Engineer: The target is the bacterial DNA mismatch repair protein MutS, possibly just one domain.

Its sequence: MMNNIAKFLINGTLDLHTFHPSDVKALVPDYLIECKKIGIYDVRIIHGKGTGVLRGIVHSVLSELSYVAHFQLAGESEGAWGATLVTLKRIASP

The starting binder, a nanobody: DVQLVESGGGLVQPGGSLRLSCAASESISGIRLLAWYRQGPGEQRELVAVILLSGKEIYADSVKGRFTISRDNAKNMVYLLMSNLRPEDTAVYYCNRMGYEPWGQGTQVTVSS

Backbone model:
């Protein structure tokens, strides 16, 4: 795994850039729950730079999830303004 | 813990159809997301379709309207019905729980004119 796959599979990566925004609202919460189940607490969500529509939807969904501790846009040193880094809470949400 | 084994790939002409199968080693009835990914020659692995526990089907734009994902919890199977296949659909197809390692061997789909 020394090719392009390795760049997308660090601790959990969800690439949404080719998906319709309406589907993202359903997909993101369930993806994060599954990550938490197997001990993945640091997740990268790729939404693209584009017009910011997917980014906005992703951030809106994340802000409503009780099991999300923190999220932020990826920095330039991390290779992507088109991605959001998500940190999940390690204990079950109330 | 859950092993997923892909099958059903092959050589097909453009416009043709194939059904891919994914056999799970354990019950999938409680698994919230099951997905198909694909990786073309020299390409990054990409998410193609997702089926949620609710039954909701989610597709990448490039395959919407041509591919159908389904799951049969009683048989511990996930399927990808591919129709109107194009040369750009040529890839190794993988069944997975949304990118969790380990990945299976995959099944090769080749669409050749």
């Amino acid at each position: 795994m020394m090719n392009n796959i390795a760049k997308f599979l660090i601790n959990g990566t969800l690439d949404l850039h080719t998906f319709h925004p309406s589907d993202v609202k359903a997909l993101v919460p369930d993806y994060l729950i599954e990550c938490k189940k197997i001990g993945i607490y640091d997740v990268r969500i790729i939404h693209g730079k584009g017009t910011g529509v997917l980014r906005g939807i992703v951030h809106s969904v994340l802000s409503e999830l009780s099991y999300v501790a923190h999220f932020q846009l990826a920095g330039e040193s991390e290779g992507a303004w088109g991605a959001t880094l998500v940190t999940l809470k390690r204990i079950a949400s109330p | 813990d859950v092993q997923l084994v892909e099958s059903g790939g092959g050589l097909v002409q453009p416009g043709g159809s194939l059904r891919l199968s994914c056999a799970a080693s354990e019950s999938i009835s409680g698994i919230r997301l099951l997905a198909w990914y694909r990786q073309g020659p020299g390409e990054q692995r990409e998410l193609v379709a997702v089926i949620l526990l609710s039954g909701k089907e989610i597709y990448a734009d490039s395959v919407k309207g041509r591919f159908t994902i389904s799951r049969d919890n009683a048989k511990n199977m996930v399927y990808l019905l591919m129709s109107n296949l194009r040369p750009e659909d040529t890839a190794v197809y993988y069944c997975n729980r949304m990118g969790y390692e380990p990945w299976g061997q995959g099944t090769q789909v080749t669409v050749s004119s």

What is the site like?

Analyst: It is a helical surface with neighboring loops, mixing hydrophobic side chains with acidic Asp23, Asp30 and Glu34. All structures and outcomes here come from computation, not measurement. Numbering is sequential along each chain, not an antibody scheme. Mutated residues are always the binder's, and their partners the target's.

Engineer: Take p.Arg32Tyr, p.Leu52Glu and p.Gly99Trp. In CDR1, Arg32 salt-bridges Asp30 and contacts Ile33 and Glu34. CDR2's Leu52 touches Ala26, while CDR3's Gly99 has no steady partner.

Analyst: This mutant ranks far worse, with no reliable pose. Losing a salt bridge while adding acid near an acidic surface may hurt, but no mutation is isolated.

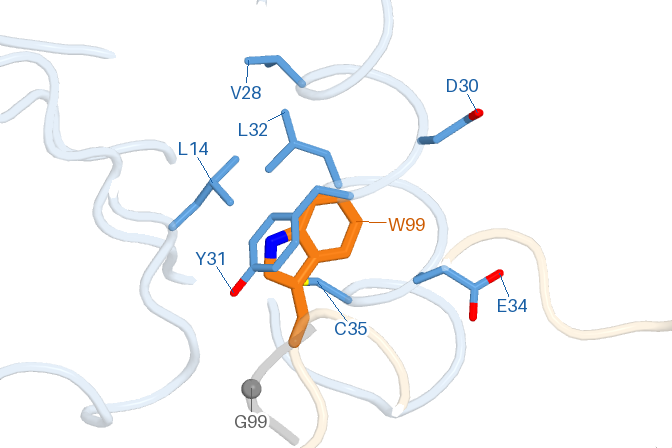
Close-up of p.Gly99Trp near target Asp30, Tyr31 and Glu34, with the old side chain gray, the new one orange and target residues blue. The close-ups each come from a single predicted structure, whose polar contacts are dashed; the discussion ignores those that don't recur across predictions.

Engineer: What about p.Arg32Pro alone, replacing that Asp30 partner?

Analyst: It is computed to be unfavorable. The pose shifts, and Pro32 touches only Glu34. Proline's side chain cannot hydrogen-bond, which probably matters here.

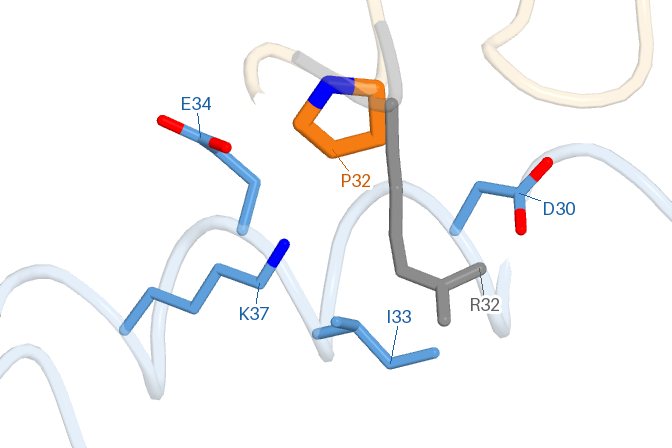
p.Arg32Pro with target Asp30, Ile33, Glu34 and Lys37.

Engineer: And p.Arg32Lys, p.Leu52His and p.Lys56Ile? Besides the Asp30 and Ala26 contacts, this involves CDR2's Lys56, which salt-bridges Asp23.

Analyst: Predicted affinity is lower, and the pose is uncertain. Isoleucine cannot pair with Asp23, one possible cause among several.

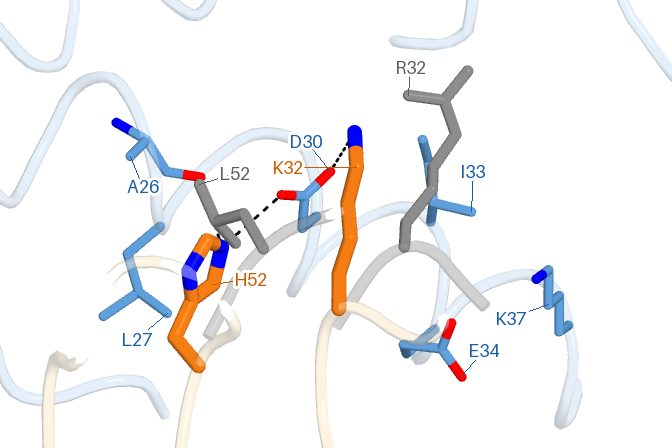
p.Arg32Lys and p.Leu52His with target Ala26, Asp30 and Glu34.

Engineer: CDR3's Glu101 has no steady target contact. What does p.Glu101Gly do?

Analyst: It is predicted to be advantageous, giving the best design so far. Gly101 has no partner either, but the pose shifts. Binder framework residues Tyr37 and Leu47 gain contacts with target Phe8, while binder Asp61 loses its backbone bond to Thr18. Removing negative charge or freeing the loop may be responsible.

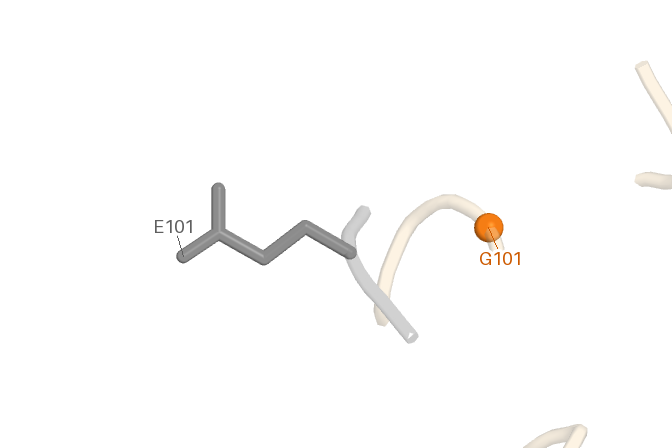
p.Glu101Gly, with no target residue close enough to draw.

Engineer: On that background, consider p.Arg32Tyr, p.Leu33Met and p.Leu52Thr. Arg32 still pairs with Asp30 and Leu52 meets Ala26. CDR1's Leu33 rests against Asp30, Tyr31 and Glu34.

Analyst: The combination ranks far worse and has no dependable pose. Three helix contacts change together, so their effects cannot be separated.

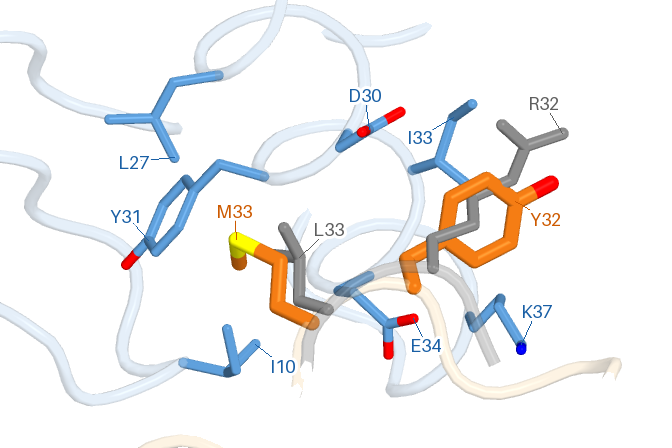
p.Arg32Tyr and p.Leu33Met with target Asp30, Tyr31 and Glu34.

Engineer: How about p.Leu52Ser alone, opposite Ala26?

Analyst: Predicted affinity is much lower, with no convincing placement. Serine is probably too small and polar to replace leucine's hydrophobic contact.

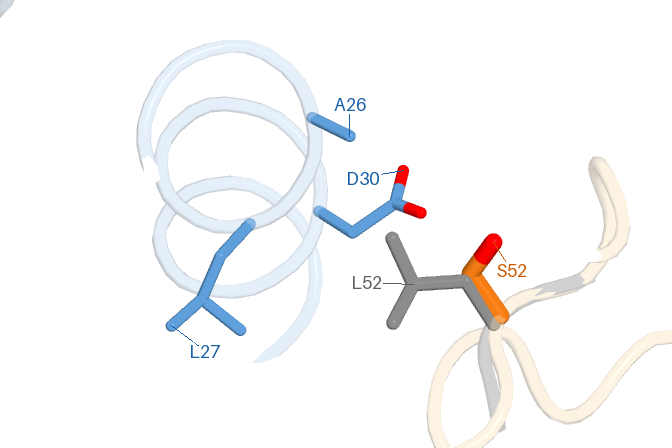
p.Leu52Ser with target Ala26, Leu27 and Asp30.

Engineer: CDR2's Ile58 lies against Phe19, Asp23 and Leu27. What happens with p.Ile58Asn?

Analyst: It is predicted to be severely damaging, leaving the pose unresolved. A polar amide likely suits the greasy Phe19 and Leu27 poorly.

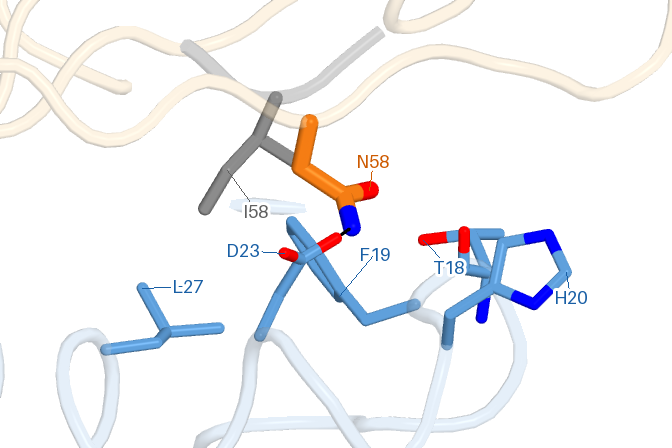
p.Ile58Asn with target Phe19, Asp23 and Leu27.

Engineer: And p.Leu53Gln, where the CDR2 leucine only grazes Asp30?

Analyst: It is predicted to be tolerated, ranking about the same, and is not carried forward. Gln53 has no steady contact, suggesting a peripheral position.

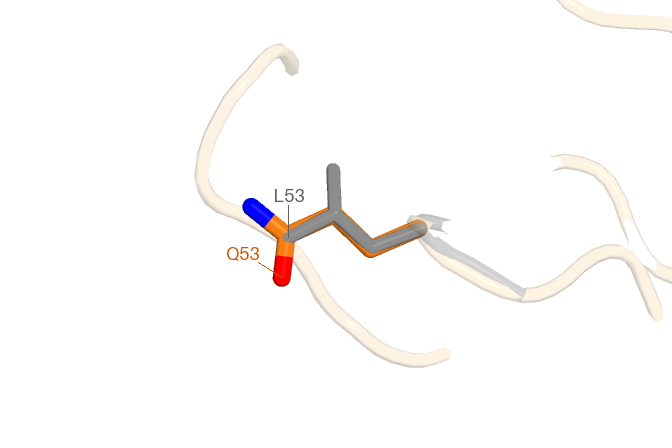
p.Leu53Gln, with no target residue near enough to show.

Engineer: Consider p.Arg32Gln, p.Leu33Asn and p.Gly99Phe. The first two old residues contact Asp30 and Glu34, and Gly99 now brushes Leu9.

Analyst: This ranks far worse. In a different pose, Phe99 reaches Phe8, Ile10 and the helix, but Gln32 has no steady partner and Asn33 meets only Leu27. The new aromatic contacts apparently cannot compensate.

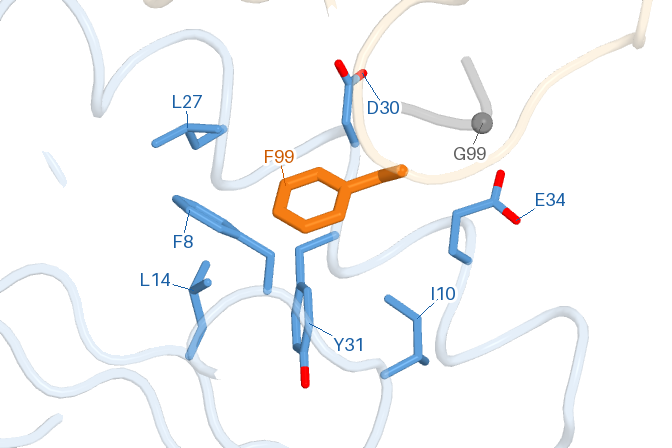
p.Gly99Phe with target Phe8, Ile10, Leu27 and Tyr31.

Engineer: What of p.Arg32Thr, at the salt bridge to Asp30?

Analyst: It is computed to be strongly unfavorable. Thr32 hydrogen-bonds to Glu34 and still touches Asp30, but makes no polar bond with it, which may be the weakness.

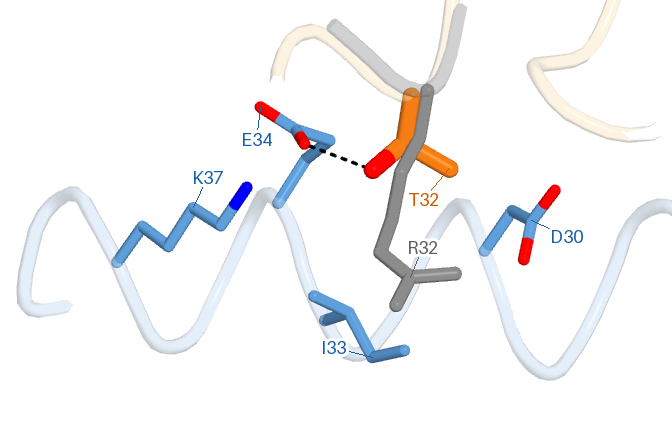
p.Arg32Thr with target Asp30, Ile33, Glu34 and Lys37.

Engineer: And p.Arg32Trp, at the same spot?

Analyst: Predicted affinity is far lower, and no trustworthy pose emerges. The bulky ring probably fits badly among these charged side chains.

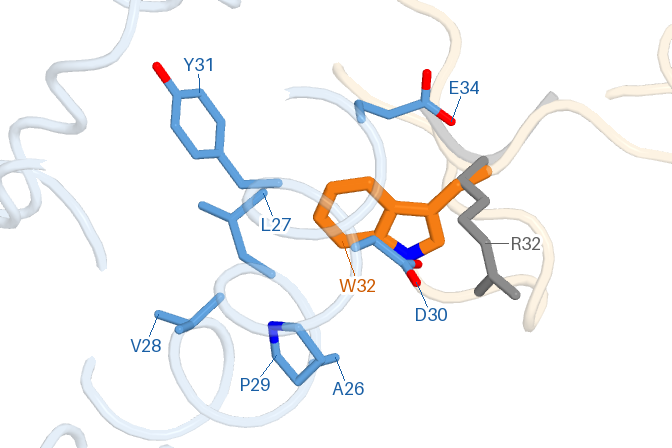
p.Arg32Trp with target Asp30, Tyr31 and Glu34.

Engineer: Take p.Arg32Leu, p.Leu52Gln and p.Tyr100Lys. The old residues meet Asp30, Ala26 and, from CDR3, Ile38, respectively.

Analyst: The mutant ranks far worse, without a credible pose. Putting a hydrophobic group beside an acid and polar groups beside hydrophobic partners plausibly mismatches all three.

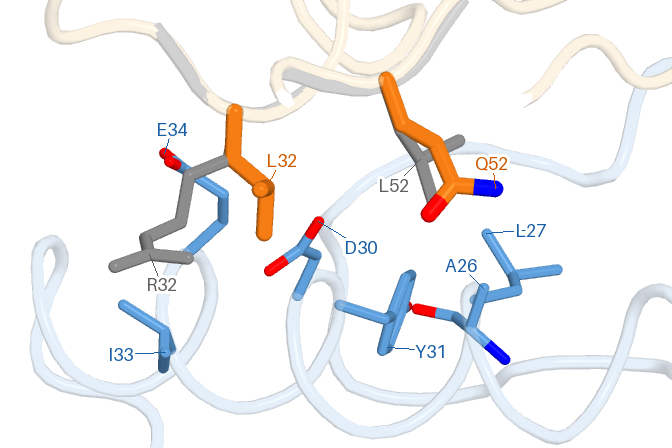
p.Arg32Leu and p.Leu52Gln with target Ala26, Asp30 and Glu34.

Engineer: How do p.Arg32Lys, p.Leu33Phe and p.Leu52Val fare, at the contacts with Asp30, Tyr31 and Ala26?

Analyst: They are predicted to be very damaging together. Lys32 keeps the salt bridge and Phe33 adds Leu27, but Val52 loses Ala26. The pose shifts, and the framework contacts with Phe8 disappear. Keeping the charge pair is apparently not enough.

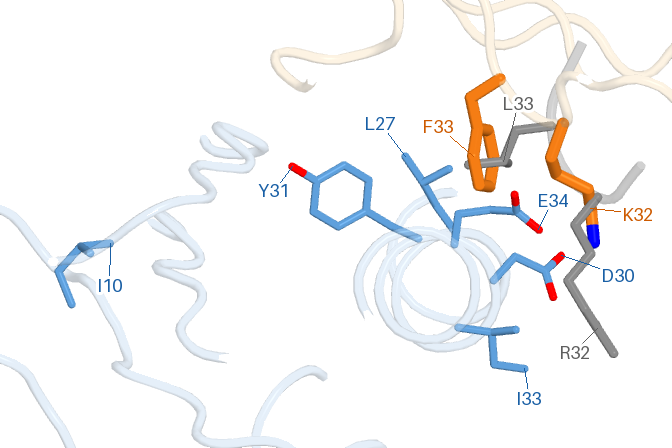
p.Leu33Phe and p.Arg32Lys with target Leu27, Asp30, Tyr31 and Glu34.

Engineer: What about p.Leu33His and p.Tyr100Trp, where leucine touches Asp30, Tyr31 and Glu34, and tyrosine touches Ile38?

Analyst: The pair ranks worse. The binder sits differently, with His33 hydrogen-bonding to Asp30 and Trp100 lacking a steady partner. Lost packing against Tyr31 and Ile38 may outweigh the new bond.

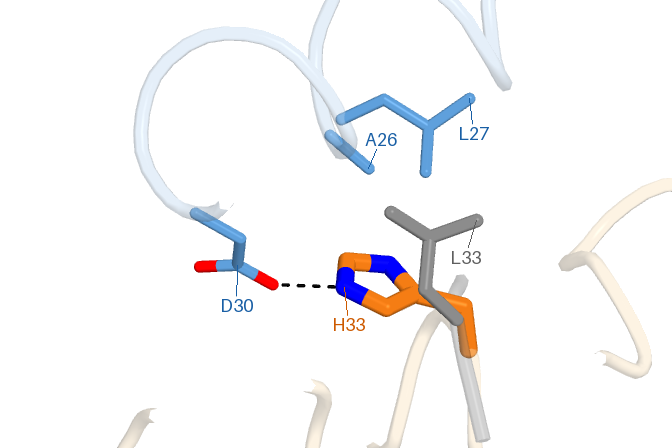
p.Leu33His with target Ala26, Leu27 and Asp30.

Engineer: Consider p.Arg32Asn, p.Ile58Val and p.Met98Leu. Arg32 pairs with Asp30 but lies near the like-charged Lys37. Ile58 covers Phe19, Asp23 and Leu27. CDR3's Met98 contacts Phe8 and Ile10, with a backbone hydrogen bond to the latter.

Analyst: Predicted affinity is higher, making this the best design so far. Asn32 hydrogen-bonds to both Asp30 and Lys37, Val58 keeps the same partners, and Leu98 adds Leu9. Binder Val50 also reaches Phe8. A neutral amide may satisfy both charges without repulsion, though credit belongs to the set.

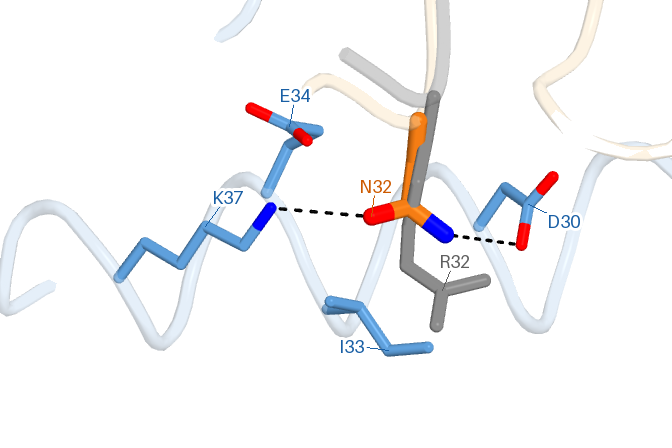
p.Arg32Asn with target Asp30, Ile33, Glu34 and Lys37.

Engineer: From there, take p.Lys56Arg and p.Tyr100Val. Lys56 salt-bridges Asp23 and touches Ala26, while Tyr100 meets Ile38.

Analyst: The pair is computed to be favorable and becomes the best design so far. Arg56 keeps the salt bridge and hydrogen-bonds to Ser22's backbone. Val100 contacts both Ile10 and Ile38. Either the extra hydrogen bond or the compact hydrophobic fit could explain the gain.

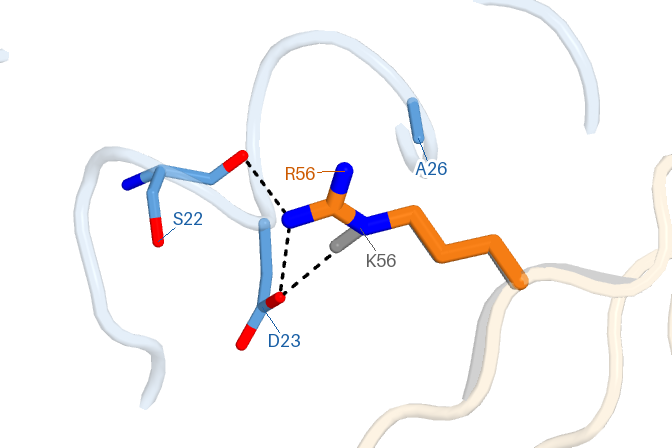
p.Lys56Arg with target Ser22, Asp23 and Ala26.

Engineer: And p.Arg97Lys with p.Leu98Tyr? In CDR3, Arg97 salt-bridges Glu34, and Leu98 lies along Phe8, Leu9 and Ile10.

Analyst: This mutant ranks far worse. Lys97 retains the salt bridge, but in a different pose Tyr98 leaves the target loop for Asp30, Tyr31 and Glu34. Losing that loop anchor is a likely cost.

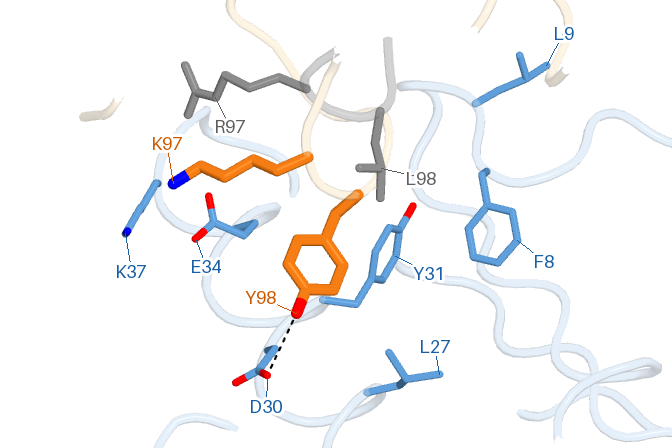
p.Leu98Tyr and p.Arg97Lys with target Phe8, Asp30, Tyr31 and Glu34.

Engineer: What about p.Val58Phe, p.Leu98Arg and p.Gly99Ala? Val58 meets Phe19, Asp23 and Leu27, Leu98 holds the Phe8 loop, and Gly99 skims Leu9.

Analyst: Predicted affinity is much lower. The pose changes, with Phe58 against Lys7, Phe8 and Phe19, and Ala99's backbone bonding to Glu34. Arg98 leaves the loop and approaches the positive Lys37. Added bulk and charge may both disturb the fit.

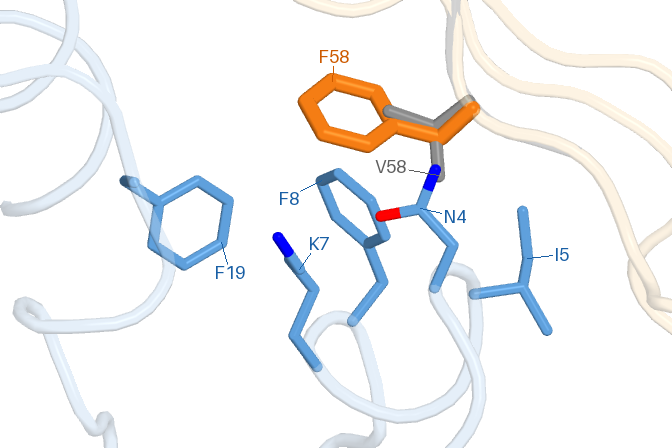
p.Val58Phe with target Lys7, Phe8 and Phe19.

Engineer: Take p.Asn32Phe, p.Arg56Ala and p.Val100Ile. Asn32 bonds to Asp30 and Lys37, Arg56 bonds to Ser22 and Asp23, and Val100 touches Ile10 and Ile38.

Analyst: These are predicted to be highly damaging, with no reliable pose. Stripping two polar anchors seems a likelier cause than the modest change at 100.

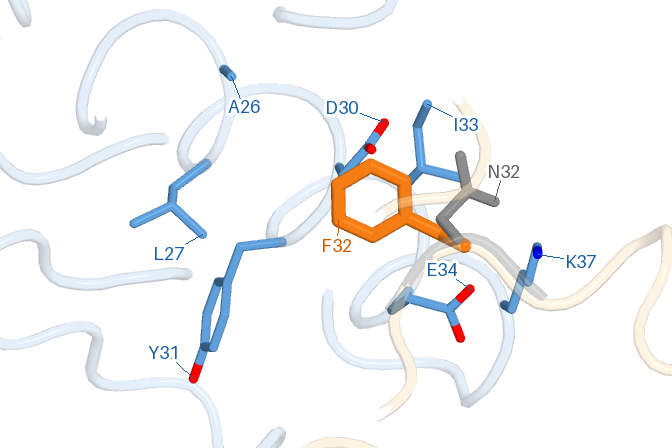
p.Asn32Phe with target Asp30, Glu34 and Lys37.

Engineer: Which design is best overall?

Analyst: The one combining p.Arg32Asn, p.Lys56Arg, p.Ile58Val, p.Met98Leu, p.Tyr100Val and p.Glu101Gly. It ranks far better than the start, and its interface is confidently predicted.

Its sequence: DVQLVESGGGLVQPGGSLRLSCAASESISGINLLAWYRQGPGEQRELVAVILLSGREVYADSVKGRFTISRDNAKNMVYLLMSNLRPEDTAVYYCNRLGVGPWGQGTQVTVSS

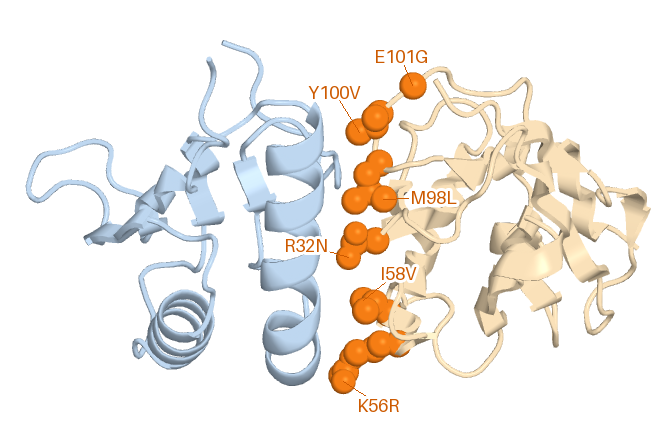
The whole final complex, with the target pale blue, the binder pale orange and side chains that differ from the start as orange spheres.

Engineer: So what does this target want from a binder?

Analyst: The predictions favor aliphatic packing framed by polar anchors. That means leucine at binder 33 against Tyr31, at 52 against Ala26 and Leu27, and at 98 along Phe8 to Ile10. Valine suits 58, beside Phe19 and Leu27, and 100, between Ile10 and Ile38. Binder Tyr37, Leu47 and Val50 also engage Phe8.

For polar contacts, they favor asparagine at 32 between Asp30 and Lys37, and arginines at 56 and 97 facing Asp23 and Glu34. Glycine is preferred over glutamate at 101, while 53 tolerates glutamine.

They argue against proline, threonine or tryptophan at 32 and small polar residues at 52 or 58. Bulkier residues at 98 and 99 also look risky, though that evidence comes only from combined mutations.